Nanobody edits against a Kangiella Roadblock/LAMTOR2 domain

An isoleucine on a strand of the target sits at the centre of this site, touched by two loops of the nanobody. Around it lie a chain terminus, a loop bearing a phenylalanine and a helix with two aspartates. The target is a Roadblock/LAMTOR2 domain-containing protein from Kangiella. All structures and outcomes here are model predictions, untested by experiment.

Target sequence: MNKQHLENTFDVFINKYFDLEMISLCTADGFGILHKSKGKSDVELDRLSAITSSLVSLGDASSNQVIGGALNSTIVETDNGNLLIKKITMADKPLVLSIVTSKKMLLGEANYLIGQCEKRLSASF

Starting nanobody: QVQLQESGGGLVQPGGSLRLSCAASGRTFSTGGRSWFRQAPGKEREFVAVAIWSPDLEFYADSVQGRFTVSRDDAKNTVYLQMNSLKPEDTAVYYCAIAEGRLLGTPPDYWGQGTQVTVSA

Folding the sequences together gives this model.
């Protein structure tokens, strides 16, 4: 996969949407691949990878026991913003895409945005 | 603690091939990834490629995409860089590296000593 395509994609999204605060790609086991943010520290970004891994693991377990299907995404909606975590496929490999938005971005818009980011990543050359 | 040893560098003609090796010792790695960087004379060290363990996945710089391939031998704790269709601009010291945090976008934490690759007519 191409490093520049990943970086350019994240830069386009983070710069286009004022209320998009962070984009992150990581492995399911919590290793960060790339993070882009508005003002977050490296420590905060590394912590997100570990949190994402935990939320995906718990979400998978809950989905399987209650619904009987594999987890697609997890949404954490708060008074200050949203964390959206989506299981994606790049080059037929499972990865985890995450975004953090301000509370001014509607949840529906945030969910549409993470889907558009996935589509642009999957159109890699 | 962690030691990285590159080998396989040398002199090669344009269009030729080389295979670099990076052997790790001191720790067994089962997560994250191992990167290749290079530094040409008078330039900053630049990213070349990374092999990620889980999932089994690779990222490449624009300048080497389609010409270079990373691979690994987990039994030997070794990662390889197969370099094909070599060009004079590929001349550099090649470094193996490990990052403890993010795999892209930040400098690695552990570095090998490097191996020289020279591509000249």
């Amino acid at each position: 996969m191409n490093k520049q395509h990943l970086e350019n994609t994240f830069d386009v999204f983070i710069n286009k949407y004022f209320d998009l605060e962070m984009i992150s790609l990581c492995t399911a086991d919590g290793f960060g691949i790339l993070h882009k943010s508005k003002g977050k520290s490296d420590v905060e970004l590394d912590r997100l990878s570990a949190i994402t891994s935990s939320l995906v693991s718990l979400g998978d377990a809950s989905s399987n026991q209650v619904i009987g299907g594999a987890l697609n995404s997890t949404i954490v909606e708060t008074d200050n913003g949203n964390l959206l975590i989506k299981k994606i496929t790049m080059a037929d490999k499972p990865l985890v895409l995450s975004i953090v938005t301000s509370k001014k971005m509607l949840l529906g818009e945030a969910n549409y945005l993470i889907g558009q980011c996935e589509k642009r990543l999957s159109a890699s050359f | 603690q962690v030691q990285l040893q590159e080998s396989g560098g040398g002199l090669v003609q344009p269009g030729g091939s080389l295979r670099l090796s990076c052997a790790a010792s001191g720790r067994t790695f089962s997560t994250g990834g191992r990167s290749w960087f290079r530094q040409a004379p008078g330039k900053e060290r630049e990213f070349v490629a990374v092999a990620i363990w889980s999932p089994d996945l690779e990222f490449y710089a624009d300048s080497v995409q389609g010409r270079f391939t990373v691979s690994r031998d987990d039994a030997k704790n070794t990662v390889y860089l197969q370099m094909n269709s070599l060009k004079p601009e590929d001349t550099a010291v090649y470094y193996c590296a490990i990052a403890e945090g993010r795999l892209l976008g930040t400098p690695p934490d552990y570095w090998g000593q490097g191996t020289q690759v020279t591509v000249s007519a």

Numbering runs sequentially along each chain, without an antibody scheme. At the start, the binder's CDR2 and adjoining framework lie against target Met1 to Leu6, Ile33 and Lys93 to Leu95, while CDR3 pairs backbones with target Gly32 and Ile33. Each trial edits the current lead, initially the starting nanobody.

Trial 1. Phe59→Ser changes a CDR2 residue that packs against target Met1, Leu6 and Ile33. The prediction is that it may render the binder far less potent than the current lead. No reliable binding pose emerges. Serine is probably too small and polar to replace a ring that spans three hydrophobic side chains.

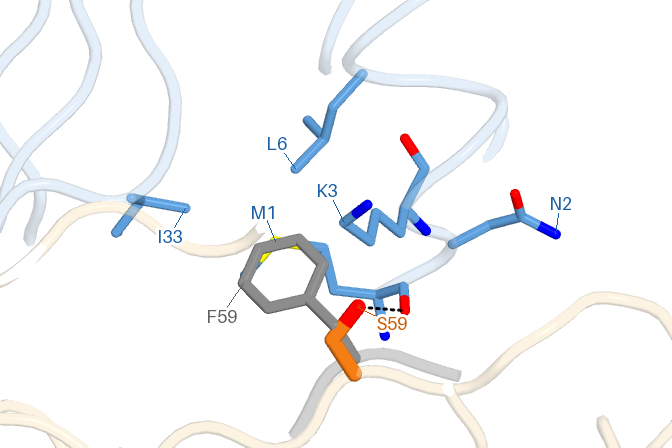
Phe59→Ser beside target Met1, Leu6 and Ile33, with the old side chain gray, the new one orange and target residues blue. In every panel, a dashed line is a polar contact in that particular model; some don't hold up in repeat predictions, and the text doesn't count them.

Trial 2. Ile52→Thr alters another CDR2 contact with target Ile33. With this edit, the predicted hold on the target loosens. Thr52 finds no lasting contact, and binder Pro55 slips off target Thr27, Lys93 and Pro94, although binder Asp56 now rests against that lysine. The larger hydrophobic side chain seems both to cover target Ile33 and to steady the loop.

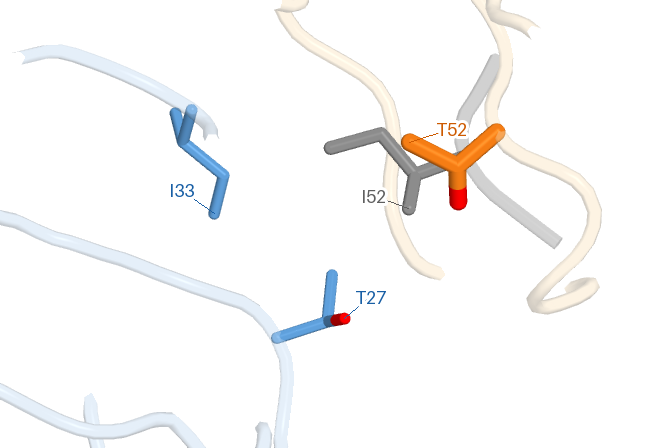
Ile52→Thr near target Thr27 and Ile33.

Trial 3. Ser54→Gly + Gly101→Leu changes a CDR2 residue grazing target Thr27 and Asp29 and a CDR3 residue grazing target Phe31 and Gly32. The entry for this pair is a predicted regression from the current lead. Leu101 makes a backbone hydrogen bond with target Gly32, but Gly54 has no stable contact and binder Pro55 leaves target Lys93 and Pro94. A displaced CDR2 may outweigh the gains elsewhere, and either edit could be responsible.

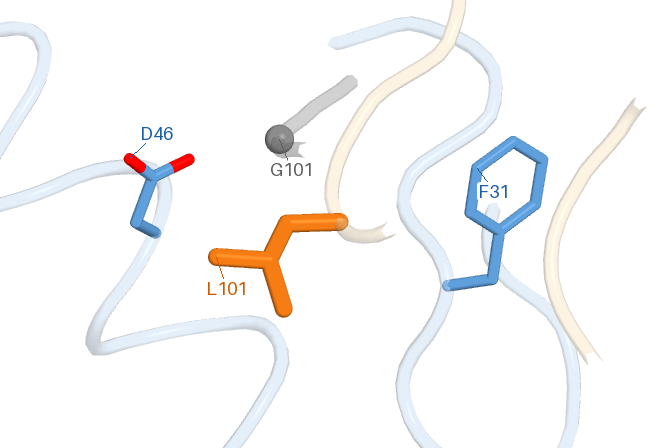
Gly101→Leu with target Phe31 and Asp46.

Trial 4. Phe59→Tyr + Leu103→Lys adds a hydroxyl to the ring contacting target Met1, Leu6 and Ile33, and replaces a CDR3 leucine lying against target Phe31 and Ile33. For this variant, predicted affinity declines sharply. The complex has no dependable pose. Both edits bring polar groups to hydrophobic contacts, a plausible cost that cannot be divided between them.

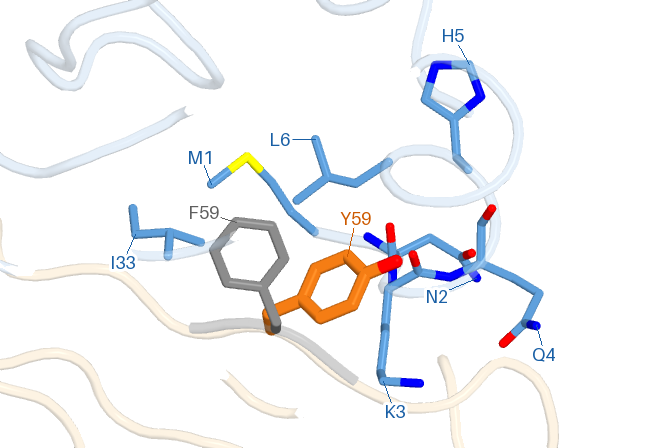
Phe59→Tyr, laid onto the earlier pose, among target Met1, Lys3, Leu6 and Ile33.

Trial 5. Gly32→Val + Glu58→Gly involves a CDR1 residue skimming target Phe31 and a CDR2 residue whose backbone bonds to that of target Met1. Provided both edits are present, the binder's grip is expected to stay about the same. Val32 still only skims the ring, and Gly58 keeps the hydrogen bond. That bond needs no side chain, which may explain why the glutamate is dispensable here.

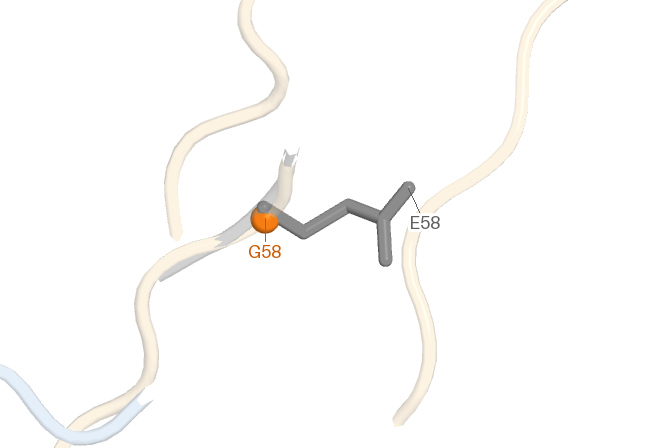
Glu58→Gly, with no target residue near enough to draw.

Trial 6. Thr31→Trp enlarges a CDR1 residue that brushes target Asp29 and Phe31. Placed in the current lead, it leaves predicted binding roughly where it was. Trp31 packs against target Phe31, while binder Pro55 loses target Pro94. The gain and loss may cancel, or this peripheral contact may be worth little.

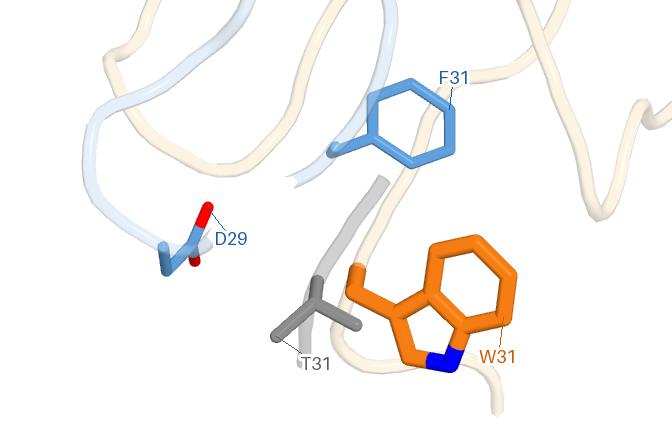
Thr31→Trp beside target Asp29 and Phe31.

Trial 7. Gly32→Met + Pro55→Val changes the CDR1 glycine near target Phe31 and the CDR2 proline seated against target Thr27, Lys93, Pro94 and Leu95. By prediction, the pair may make the binder less potent. Met32 reaches target Phe31 and binder Asp56 forms a salt bridge with target Lys93, but Val55 retains only target Thr27. Losing the proline's compact fit is the likelier cause, though it is not isolated.

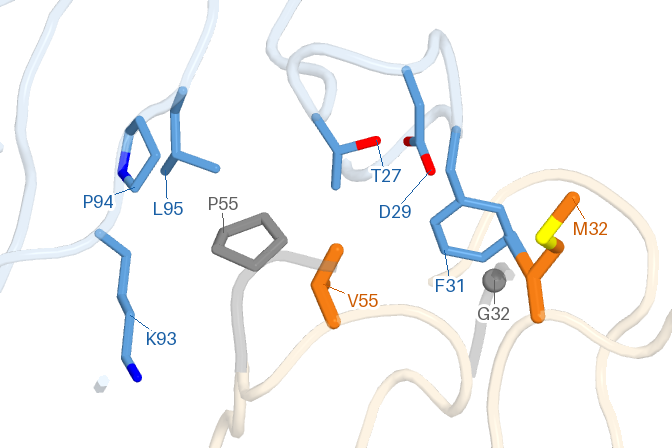
Pro55→Val and Gly32→Met with target Thr27, Phe31, Lys93, Pro94 and Leu95.

Trial 8. Pro55→His + Phe59→Arg replaces the same proline together with the ring against target Met1, Leu6 and Ile33. With these edits, the modelled hold loosens greatly. The binder adopts no convincing pose. Arginine would put a charge among hydrophobic side chains and near target Lys3, and histidine may also fit poorly in the proline's place.

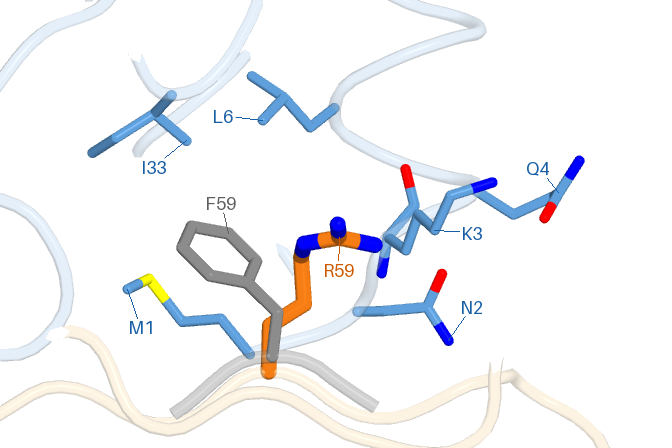
Phe59→Arg, laid onto the earlier pose, near target Met1, Lys3, Leu6 and Ile33.

Trial 9. Asp56→Asn + Thr106→Asp neutralises a CDR2 residue with a backbone hydrogen bond to target Lys93 and charges a CDR3 residue with no regular contact. This entry is a predicted improvement, and the variant becomes the current lead. Asn56 keeps the bond, Asp106 sits near the like-charged target Asp42, and binder Leu103 loses target Phe31. These contacts do not explain the gain, and neither edit can take sole credit.

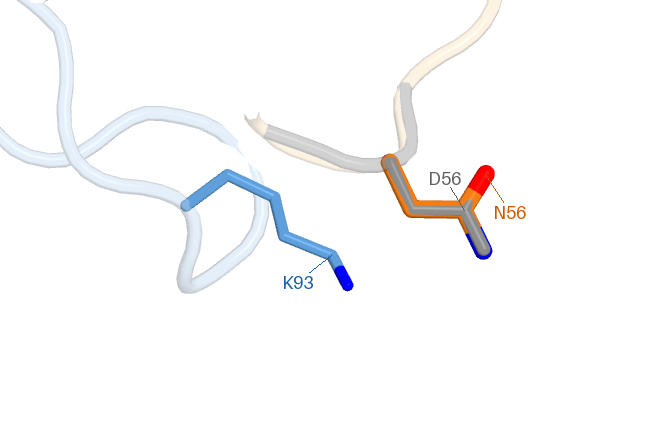
Asp56→Asn beside target Lys93.

Trial 10. Leu57→Arg + Gly101→Phe replaces a CDR2 leucine nestled among target Met1, Lys93 and Leu95, and the CDR3 glycine just touching target Gly32. For this variant, computed affinity falls steeply. No trustworthy pose is found. Arginine may suit this greasy, lysine-flanked patch badly. Bulk at binder position 101 could also hurt, since leucine there accompanied a loss too.

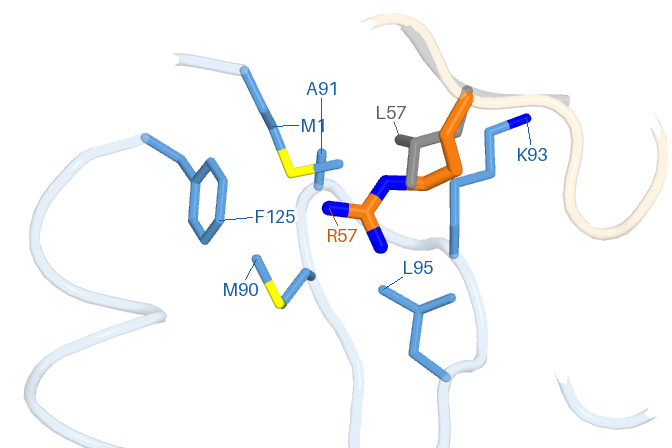
Leu57→Arg, laid onto the earlier pose, among target Met1, Met90, Lys93 and Leu95.

Trial 11. Leu104→Gln changes a CDR3 residue that packs against target Lys3 and Ile33 and pairs backbones with the latter. With glutamine present, the hold is expected to loosen. Gln104 instead touches target Leu34 and hydrogen-bonds to target His35, and binder Arg102 loses its salt bridge to target Asp42. The new polar bonds apparently do not repay the lost packing and backbone pairing.

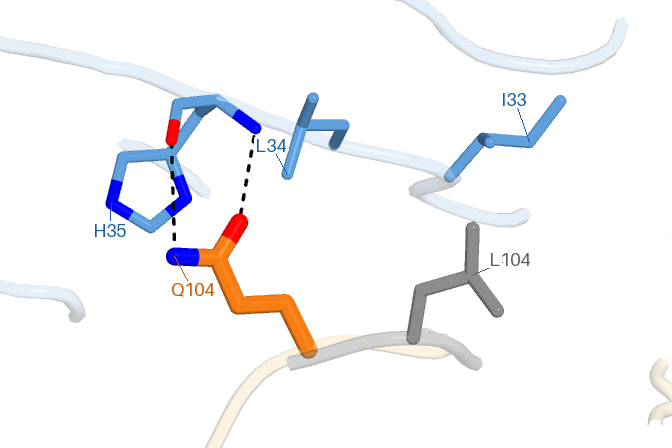
Leu104→Gln, with the old binder laid onto the new pose, beside target Ile33, Leu34 and His35.

Trial 12. Pro55→Ile + Arg102→Lys changes the proline against target Thr27 and Lys93 to Leu95, and a CDR3 arginine that lies on target His35 and forms a salt bridge with target Asp42. Placed in the current lead, the pair shifts predicted binding very unfavorably. Ile55 keeps only target Thr27, as valine did. Lys102 touches target Leu45 and makes no salt bridge despite its charge. Both losses could contribute.

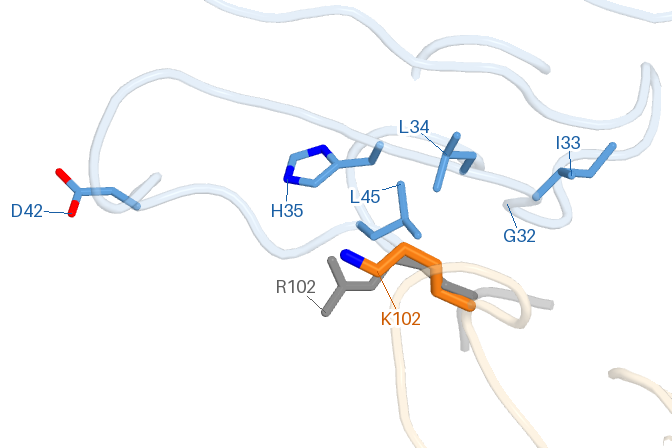
Arg102→Lys with target His35, Asp42 and Leu45.

Trial 13. Gly32→Arg + Arg102→Ser adds an arginine in CDR1, at the fringe of target Phe31, and removes the one contacting target His35 and Asp42. The model suggests this may leave the binder about equally potent. Arg32 packs against target Phe31 and forms a salt bridge with target Asp29, while Ser102 hydrogen-bonds to the backbone of target Ile33. Either these contacts compensate, or the original salt bridge adds little.

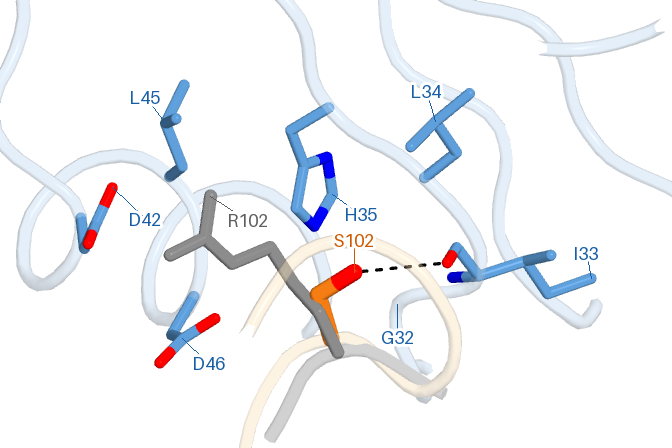
Arg102→Ser near target Ile33, His35 and Asp42.

Trial 14. Thr31→Ile + Leu103→Val changes a CDR1 residue that rests on target Phe31 in the current lead, and the leucine that touches target Ile33 and pairs backbones with target Gly32. With both edits, the predicted hold is essentially unchanged. Ile31 loses contact, but Val103 preserves both of the leucine's interactions and adds target Phe31. A smaller hydrophobic residue seems sufficient at binder position 103.

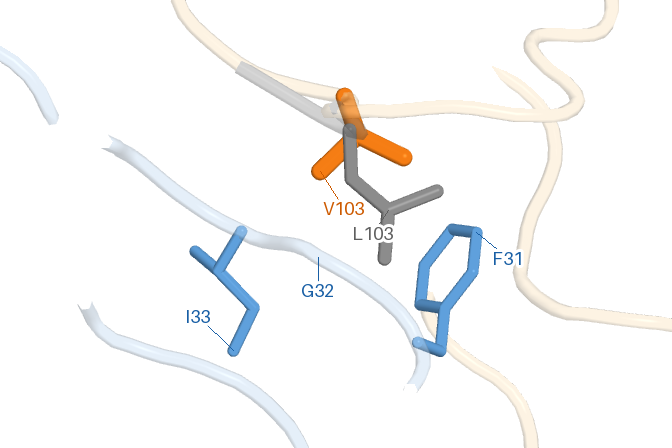
Leu103→Val with target Phe31, Gly32 and Ile33.

Trial 15. Arg102→Thr alone replaces the arginine contacting target His35 and Asp42. The entry is a predicted improvement, and this variant becomes the current lead. Thr102 packs along target Gly32, Ile33 and His35, while binder Thr31 leaves target Phe31. A short, branched side chain fitting close to the strand appears more useful than a long one reaching for an exposed salt bridge.

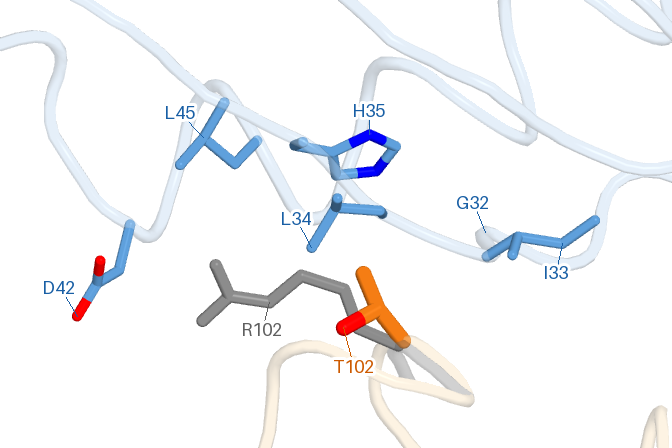
Arg102→Thr with target Gly32, Ile33, His35 and Asp42.

Trial 16. Thr102→Gly + Leu103→Ile removes the side chain against target Gly32, Ile33 and His35 and reshapes its neighbour on target Ile33. For this variant, predicted affinity declines. Gly102 offers only a backbone bond to target Gly32, whereas Ile103 keeps its packing and bonds to the backbones of target Gly32 and Ile33. Since valine was tolerated at 103, the missing threonine is the likelier cause.

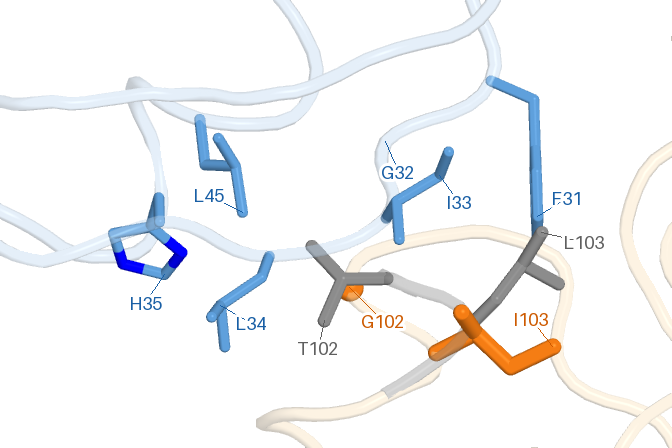
Thr102→Gly and Leu103→Ile along target Gly32, Ile33, Leu34 and His35.

Trial 17. Ser30→Gly + Pro107→Lys changes a CDR1 residue glancing off target Phe31 and a CDR3 proline with no sustained contact. Provided both are present, the hold is predicted to tighten, and the variant becomes the current lead. Gly30 remains marginal, while Lys107 forms a salt bridge with target Asp42. Binder Asp106 is no longer close to target Asp46, and binder Thr102 trades target Gly32 for Leu34. Better charge matching is a plausible reason, although the edits are not separated.

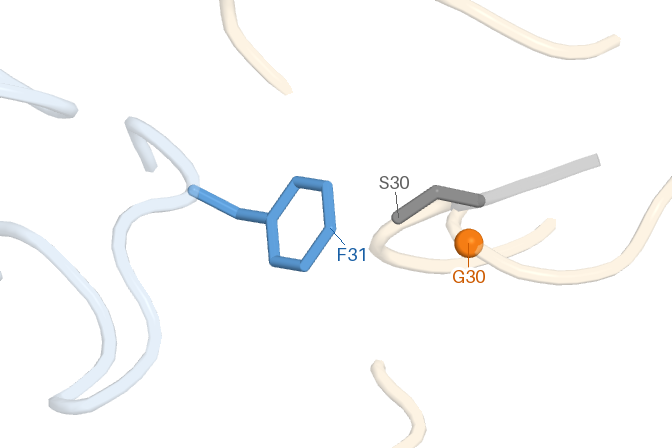
Ser30→Gly near target Phe31.

This last lead is the best design overall, with far better predicted binding than the start. It carries Ser30→Gly + Asp56→Asn + Arg102→Thr + Thr106→Asp + Pro107→Lys. In its confidently modelled interface, binder Asp106 also forms a salt bridge with target Lys3.

Final nanobody: QVQLQESGGGLVQPGGSLRLSCAASGRTFGTGGRSWFRQAPGKEREFVAVAIWSPNLEFYADSVQGRFTVSRDDAKNTVYLQMNSLKPEDTAVYYCAIAEGTLLGDKPDYWGQGTQVTVSA

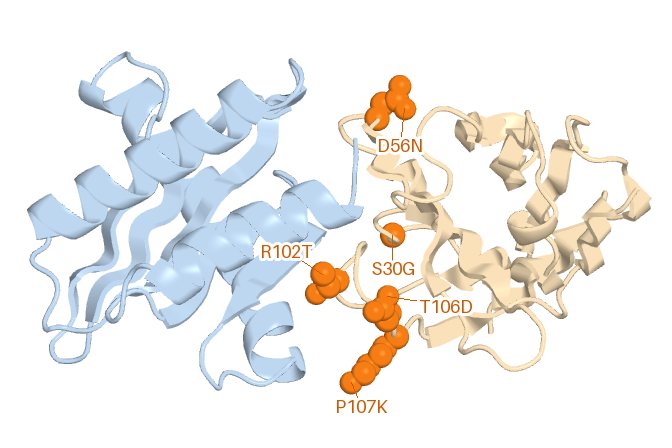
The whole final complex, with the target pale blue, the binder pale orange and side chains that differ from the start as orange spheres.

The predictions favor hydrophobic cover for target Ile33 and the neighbouring Met1, Leu6 and Leu95. On the binder, that means Ile52, Phe59 and Leu104, each supported by a single-edit trial, and probably Pro55, Leu57 and leucine or valine at 103. Backbone bonds from binder residues 58 and 60 hold the target's N-terminus, while 103 and 104 pair with target Gly32 and Ile33.

At binder position 102 the predictions favor threonine, close against the strand. Charges seem best placed at the rim, with binder Lys107 facing target Asp42 and binder Asp106 facing target Lys3. Extra CDR1 packing on target Phe31 shows no clear benefit. The changes to avoid are polar or charged residues at the hydrophobic contacts and, less certainly, replacing binder Pro55, adding bulk at 101 or removing the side chain at 102.